# Fitting a greasy helix face between charged loops

Some binding sites ask for one kind of chemistry. This one asks for two at once. Part of its surface is greasy helix, where a binder needs snug, water-shedding side chains. Close by are loops rich in positive charge, along with a few acidic residues that want the opposite partner. A binder has to satisfy both with one small, rigid shape.

The target is a carbamoyl-phosphate synthase (glutamine-hydrolyzing) from Eubacteriales, and the sequence shown may be only one domain of it. This enzyme family makes carbamoyl phosphate, a building block for arginine and pyrimidines. Every structure and every binding outcome below was computed; nothing was measured.

Target sequence: MGIAKTFPDALYKGIIATGIKLPKKGGAILMTVRDTDKPELIQLAEEFEKLGFELYATGKTANMLNNQGIATNAVKKIGEGEPNLLDLIESGKISLIINTPTKGRKPERDGFKIRRKAVEMSIPCLTSLDTARAVLECIKLGKNEKDLGVLDLSVFNN

Starting binder, a 79-residue minibinder: NSEEEERKRKVEEILDRVILYMYYSTDIELIKRLFYAYEFLKEVEDDEDFDEEFDRLVNASDEEMVKLLIKLLEEYRNR

This is the structural model for those sequences.
């Protein structure tokens, strides 16, 4: 494999090293991404839907995905009333969160709350679409929690 | 504009170097830290407040870049 093709394998090694828990088939994925990531999210969401995942998203993201024919359940942002995305996370329904925070000088309060709640509920929370793509590829290869808990470097090229 | 394009170029170079370092490493703890550093870089990739850090990282050798990046990640987490 050339260096240009090392990207998925490197992130895969990172997923193994961190022990990120892959979402089970038929689980639910919550997506709330910054505006600049929304176009790239369409392909990822379509692939997750084809694998049988239920999709949840906030506002603009949900509208965009549904307009593309990708069945997505809309959920309220924090501050838009109840039930909102924190209530959804607490319900135990969500098995994976994809949250790419709005860029800026100050940490965004909502993003921090989402990530804190994800840790409390032991739900993997991915903060880049690059990592979300790596997780998708792991699921497509049939990896599971047992495989991810065993670090076997023999499967990577030297 | 040209400042945003230059920042993007620097960050993309740093990200590529991190990816290659992860790919060739067999040190599990280093790989784990570099994964979190990659996520951090993606979070701040267009943040001009980090331009001095991006300059130091892009101009450093790979080994020094990794050390600086891990230190920066630790400082960021302690905010």
């Amino acid at each position: 494999m050339g260096i240009a093709k090392t990207f998925p394998d490197a992130l895969y090694k990172g997923i193994i090293a961190t022990g990120i828990k892959l979402p089970k088939k038929g689980g639910a994925i919550l997506m709330t991404v910054r505006d600049t990531d929304k176009p790239e999210l369409i392909q990822l969401a379509e692939e997750f839907e084809k694998l049988g995942f239920e999709l949840y998203a906030t506002g603009k993201t949900a509208n965009m995905l549904n307009n593309q024919g990708i069945a997505t359940n809309a959920v309220k942002k924090i501050g838009e009333g109840e039930p909102n995305l924190l209530d959804l996370i607490e319900s135990g329904k969500i098995s994976l969160i994809i949250n790419t925070p709005t860029k800026g000088r100050k940490p965004e309060r909502d993003g921090f709350k989402i990530r804190r709640k994800a840790v409390e509920m032991s739900i993997p929370c991915l903060t880049s679409l690059d990592t979300a793509r790596a997780v998708l590829e792991c699921i497509k290869l049939g990896k599971n929690e047992k495989d991810l808990g065993v670090l076997d470097l023999s499967v990577f090229n030297n | 504009n040209s400042e945003e394009e230059e920042r993007k170029r620097k960050v993309e170079e740093i990200l590529d170097r991190v990816i290659l370092y992860m790919y060739y490493s067999t040190d599990i703890e280093l790989i784990k830290r570099l994964f979190y550093a990659y996520e951090f870089l993606k979070e701040v990739e267009d943040d001009e407040d980090f331009d001095e850090e991006f300059d130091r990282l892009v101009n450093a050798s790979d080994e020094e870049m990794v050390k600086l990046l891990i230190k920066l990640l630790e400082e960021y987490r302690n905010r």

In the starting model, two of the binder's helices do most of the work. Helix 1 lies against the target's I3, T6, F7, A10 and L11. Helix 2 runs past the target's A17, T18 and I15 towards T127 and D130. A loop after helix 2 carries acidic residues towards the target's K103 and R105.

Each variant below was built from the baseline, meaning the best design so far. A change stayed in only if its variant was predicted to bind better. Try guessing each result from the change alone.

## Along helix 2, from T18 to D130

The first variant carried two changes in binder helix 2, E39->L and K42->E. The complex it formed with the target was predicted to be much looser than the baseline's, so the baseline stood. In the baseline, E39 hydrogen-bonded to the target's T127, S128 and T131, while K42 packed against S128 and formed a salt bridge with D130. The model could not place the variant with confidence, so its new contacts can't be read. Leucine cannot make E39's hydrogen bonds, and a glutamate at 42 would probably repel D130, but this pair alone can't say which change mattered more.

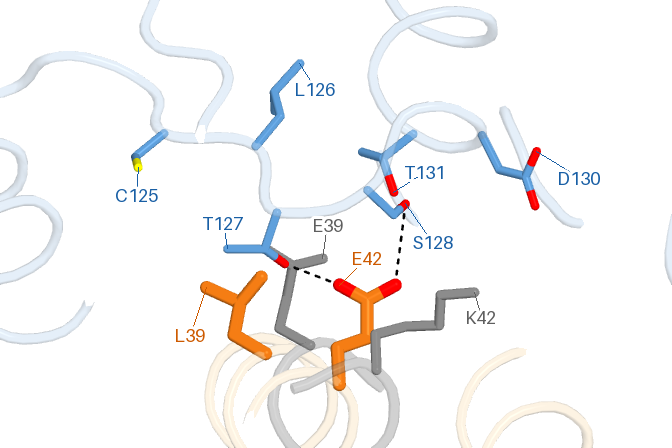
Close-up of E39->L and K42->E, with the old side chains in gray, the new ones in orange and the target's C125, L126, T127, S128, D130 and T131 in blue. Here and below, any dashes link polar atoms that lie close in one sampled model; only those that persist from model to model count as bonds in the text.

Next came K32->L, also in helix 2. So, this variant versus the baseline: it was predicted to bind far more weakly, and the baseline was kept. K32 had packed against the target's T18, and the leucine version gave no trustworthy pose to compare. Losing the lysine's positive charge may have hurt, but that single contact with T18 doesn't explain so large a drop.

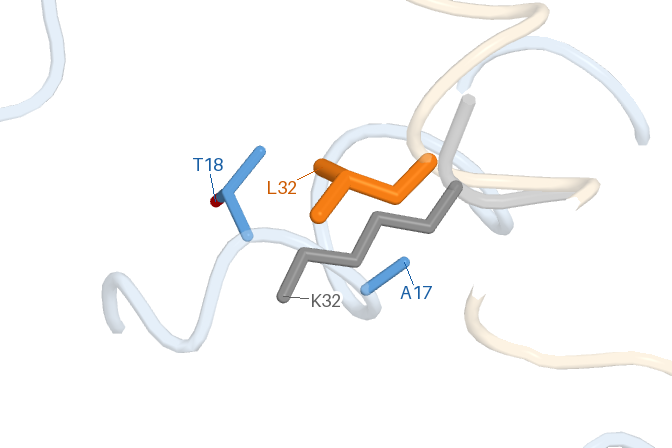
Close-up of K32->L beside the target's A17 and T18.

The third variant changed E39->Q by itself. Its predicted affinity for the target versus the baseline was similar, and the baseline did not move. Q39 kept a hydrogen bond to the target's T127 but lost the ones to S128 and T131. Farther along, the binder's E45 also lost its salt bridge with the target's K103. Glutamine is neutral but still polar, which may be why the swap was tolerated.

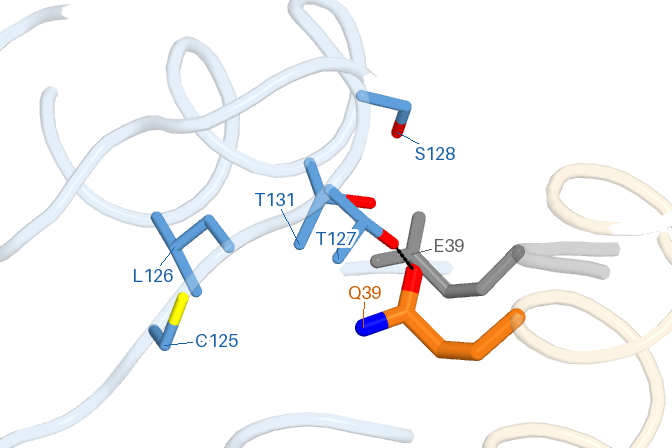
Close-up of E39->Q near the target's C125, L126, T127, S128 and T131.

## Helix 1 at I3, and F35 at the center

L20->K moved to binder helix 1, at the edge of the interface. The complex was predicted to be about as tight as the baseline's, and the baseline stayed. L20 had packed against the target's I3; the lysine held no steady contact with the target at all. The likely reading is that this greasy contact contributed little.

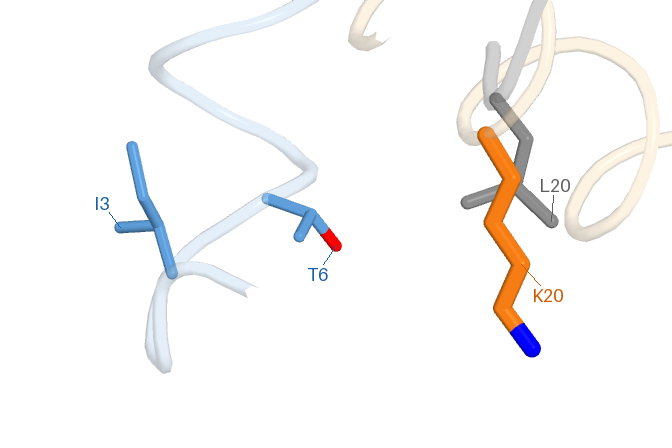
Close-up of L20->K near the target's I3 and T6.

The next variant paired F35->I with E43->R, both in helix 2. So, versus the baseline, the pair was predicted to bind far more weakly, and neither change was kept. F35 had packed against the target's G14, I15, T18 and T131. E43 had only light contact with P101, K103 and R115. No reliable pose came back. Isoleucine is greasy but lacks the flat aromatic ring, and an arginine at 43 would put positive charge near K103 and R115. Either could have contributed, and the pair doesn't separate them.

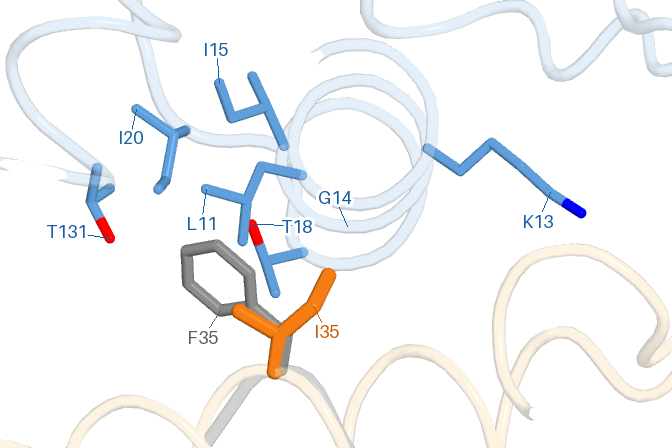
Close-up of F35->I, laid onto the earlier design's pose, with the target's L11, K13, G14, I15, T18, I20 and T131.

F35 changed again in a variant carrying F35->P and D49->N, the second in the loop after helix 2. Predicted affinity versus the baseline: much lower, so the baseline held. Besides F35's packing, the baseline had a salt bridge from D49 to the target's R105, which a neutral asparagine can't form. The model again found no pose it could trust. Proline tends to break helices, so it may have disturbed helix 2 itself, though the two changes can't be given separate shares.

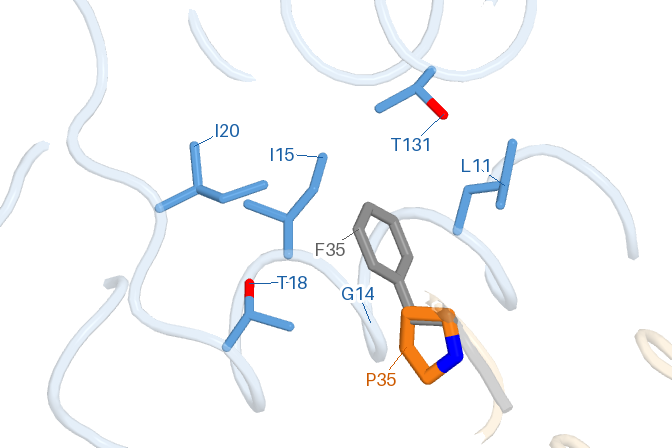
Close-up of F35->P, laid onto the earlier design's pose, with the target's L11, G14, I15, T18, I20 and T131.

## Helix 1, F35 and the acidic loop

L20->T returned to the edge of helix 1. The complex was predicted to be no tighter or looser than the baseline's, which stayed in place. As with the lysine, the packing on the target's I3 vanished and nothing steady replaced it. The salt bridge between the binder's E45 and the target's K103 went too. A small polar residue was tolerated here much as a long charged one was, which again suggests that position 20 carries little of the binding.

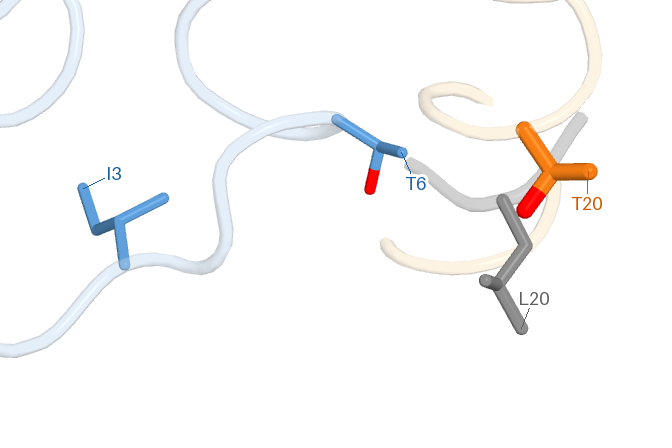
Close-up of L20->T near the target's I3 and T6.

Y23->L sat in the same helix, nearer the middle of the site. So, versus the baseline, this variant was predicted to bind about equally well, and the baseline was unchanged. Y23 had packed against the target's T6 and D9, and its backbone had hydrogen-bonded to K13. L23 kept all of that and added packing on A10. Elsewhere, some hydrogen bonds and a salt bridge came and went. Leucine is also bulky and greasy, so it probably filled much the same role.

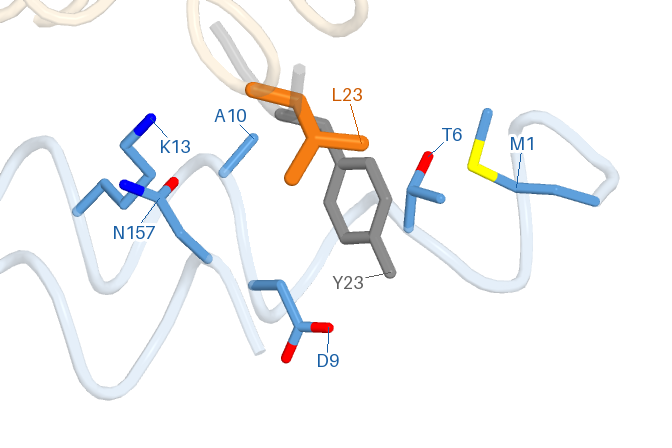
Close-up of Y23->L near the target's M1, T6, D9, A10, K13 and N157.

F35->K tested the central position with no second change. Predicted affinity versus the baseline was much lower, and F35 stayed. The phenylalanine's packing on the target's G14, I15, T18 and T131 was replaced by a model too uncertain to read. A charged side chain is costly to bury against a surface like this, which is the likeliest reason.

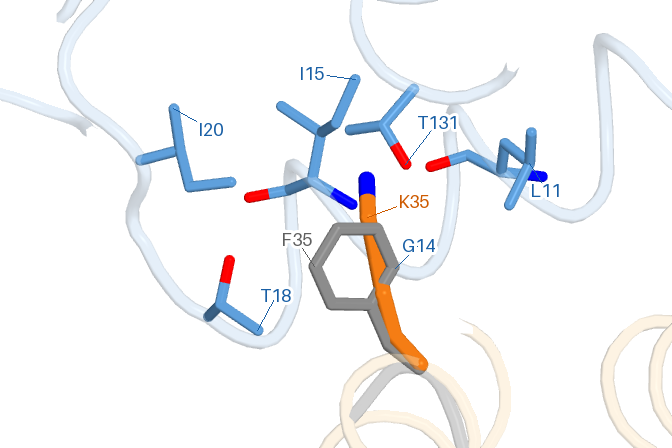
Close-up of F35->K, laid onto the earlier design's pose, with the target's L11, G14, I15, T18, I20 and T131.

D46->E was a gentle change in the acidic loop. The complex was predicted to hold about as tightly as the baseline's, and the baseline stayed. D46 had packed against the target's K103 and formed a salt bridge with it. E46 made no steady contact, and neighboring E45 lost its own salt bridge with K103. The negative charge was still there, close to a positive loop, which may have softened the loss.

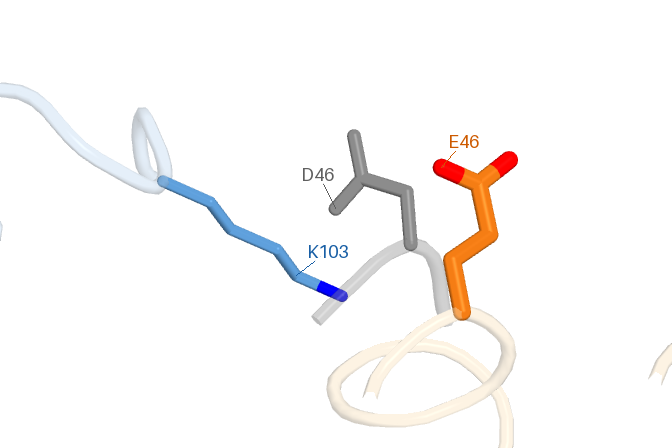
Close-up of D46->E beside the target's K103.

## Helix 2 again, from D130 back to A17

K42->E now appeared alone. So, versus the baseline: predicted to bind far more weakly, with K42 retained. The lysine's salt bridge with the target's D130 and its packing on S128 gave way to a complex the model couldn't settle. Two negative charges facing each other probably explain much of it. The change was damaging without E39->L beside it, so the first variant's poor result needs no contribution from the leucine.

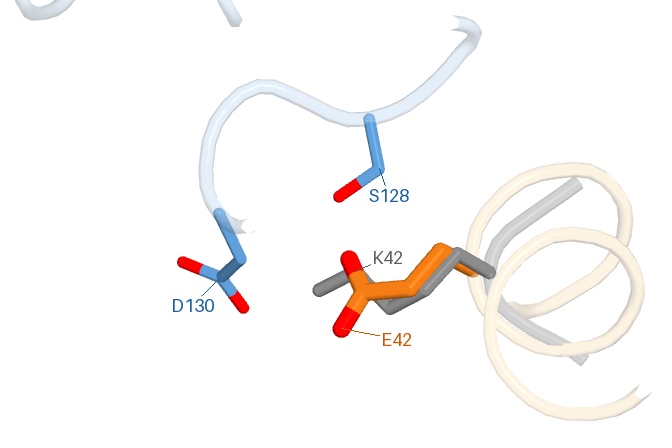
Close-up of K42->E near the target's S128 and D130.

F35->R offered a longer positive side chain at the center. Predicted affinity versus the baseline was again much lower, and the baseline stood. The same packing on the target's G14, I15, T18 and T131 was at stake, and no dependable pose emerged. As with lysine, the charge is a poor match for greasy surroundings.

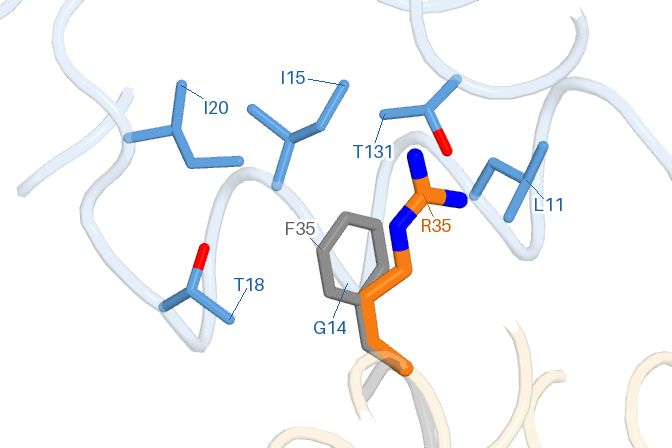
Close-up of F35->R, laid onto the earlier design's pose, with the target's L11, G14, I15, T18, I20 and T131.

K32->R kept the positive charge at position 32 but changed its shape. The complex was predicted to be tighter than the baseline's, so R32 became part of the new baseline. K32 had packed only against the target's T18, whereas R32 packed against both A17 and T18. The salt bridge between E45 and K103 was lost along the way. Arginine's larger side chain probably covers more of the target while keeping the charge that leucine lacked.

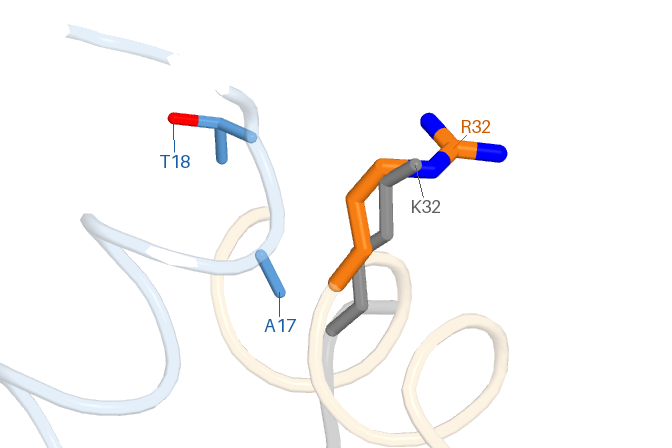
Close-up of K32->R near the target's A17 and T18.

Two helix 2 changes followed together, I28->K and E39->Q. So, versus the baseline with R32, this variant was predicted to bind tighter, and both changes were carried forward. K28 still packed against the target's A17, as I28 had. Q39 now packed against L126, T127 and T131, with side-chain hydrogen bonds to T131 and to the backbone of T127. The binder's F35 also gained contact with the target's I20. E39->Q had made no clear difference on the starting design, so the gain may come from K28 or from the new combination; no variant separates them.

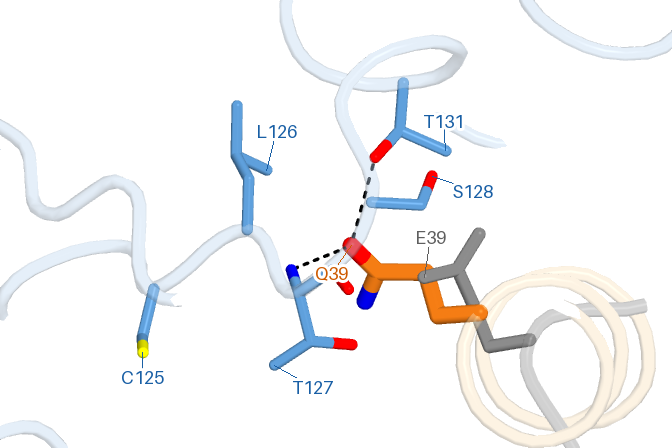
Close-up of E39->Q near the target's C125, L126, T127, S128 and T131.

## Both helices and the loops beside them

Y23->T in helix 1 was paired with E43->Y in helix 2. Predicted affinity versus the baseline was lower, and both changes were dropped. T23 kept the backbone hydrogen bond to the target's K13 but lost the packing on T6 and D9. Y43 still packed against P101 but gave up a salt bridge with R115 and a backbone hydrogen bond to R34. Threonine is smaller than tyrosine and tyrosine lacks glutamate's charge, so either change could have cost binding.

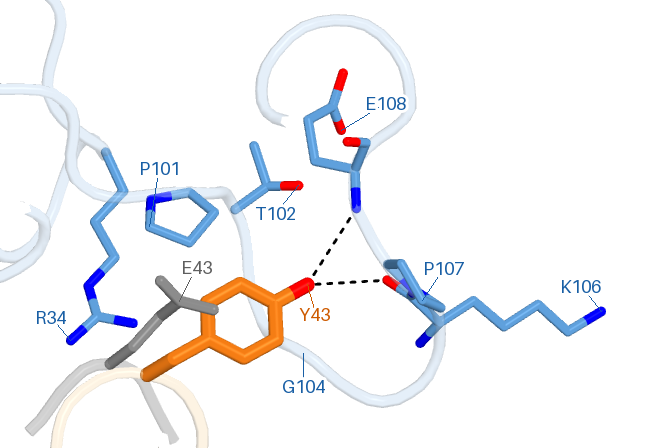
Close-up of E43->Y near the target's R34, P101, T102, G104, K106, P107 and E108.

T26->R sat in the short loop between helices 1 and 2. The complex was predicted to be tighter than the baseline's, and R26 joined the baseline. T26 had made no steady contact, and R26 only grazed the target's V155 and F156. Those slight touches don't explain the gain.

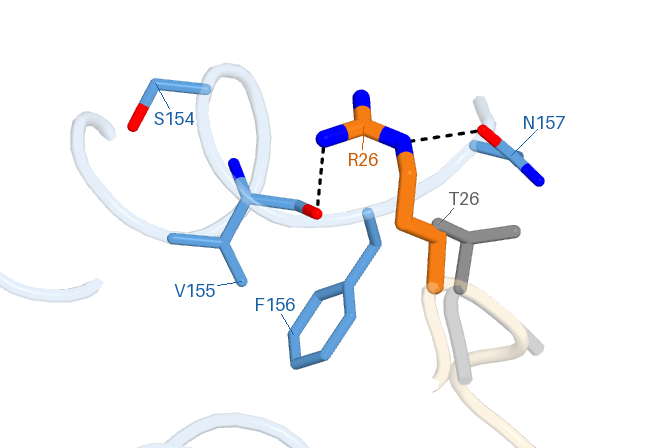
Close-up of T26->R near the target's S154, V155, F156 and N157.

I19->L in helix 1 came with D46->Q in the acidic loop. So, versus the baseline, the pair was predicted to bind more weakly, and neither was kept. I19 had packed against the target's F7, A10 and L11; L19 lost F7, and so did the binder's Y38. D46 had packed against K103, while Q46 only brushed T36, and E48 lost its salt bridge with K103. Glutamine's missing charge may have mattered near that lysine, but the shares can't be divided.

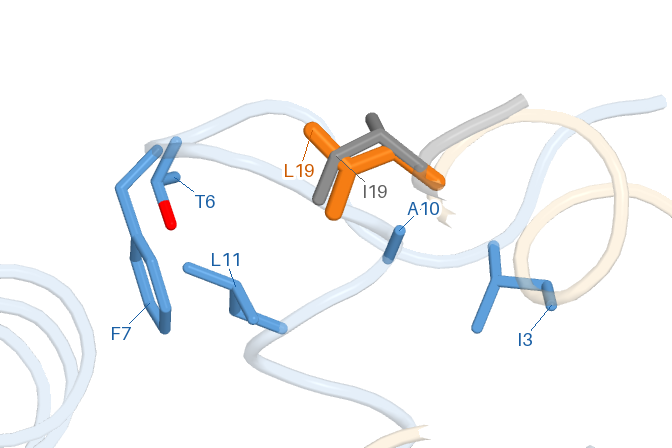
Close-up of I19->L near the target's I3, T6, F7, A10 and L11.

## What this target wants from a binder

The best design was the one that added R26. It differs from the start by T26->R, I28->K, K32->R and E39->Q, and is predicted to bind far better than the starting design.

Best design: NSEEEERKRKVEEILDRVILYMYYSRDKELIRRLFYAYQFLKEVEDDEDFDEEFDRLVNASDEEMVKLLIKLLEEYRNR

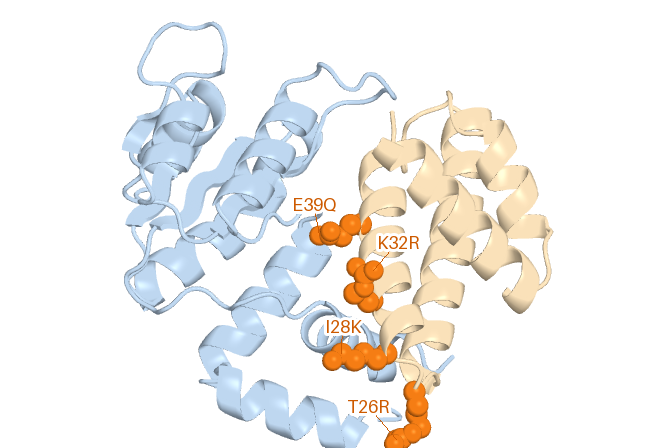
The whole final complex, with the target in pale blue, the binder in pale orange and the side chains that differ from the start as orange spheres.

The predictions favor a phenylalanine at binder position 35, the greasy center of helix 2, where it packs against the target's L11, G14, I15, T18, I20 and T131. Lysine and arginine each failed there alone in the models; isoleucine and proline did so only alongside other changes.

Around that center, helix 2 wants well-placed polarity. Position 42 should be positive to meet the target's D130, and a negative charge there is best avoided. Position 32 favors arginine over lysine, and lysine over leucine. Position 39 suits a side chain that can hydrogen-bond around T127 and T131. Lysine at 28 forms a salt bridge with D152 in the final model, though its benefit was never isolated. Arginine at 26 is favored for reasons the contacts leave open.

On helix 1, position 23 accepts tyrosine or leucine, and the weaker result with threonine hints that bulk helps, though another change came with it. Isoleucine at 19 packs well against F7, A10 and L11, but its replacement was tested only in a pair. Position 20 is forgiving and offers room for changes made for other reasons.

The loop after helix 2 should probably stay acidic, because it faces the target's R34, K103 and R105. Swapping one acid for another at 46 made little difference, while the neutral swaps at 46 and 49 came only in weaker pairs. Extra positive charge near the target's R115 also looks unwise: the binder's own R77 already sits close to it.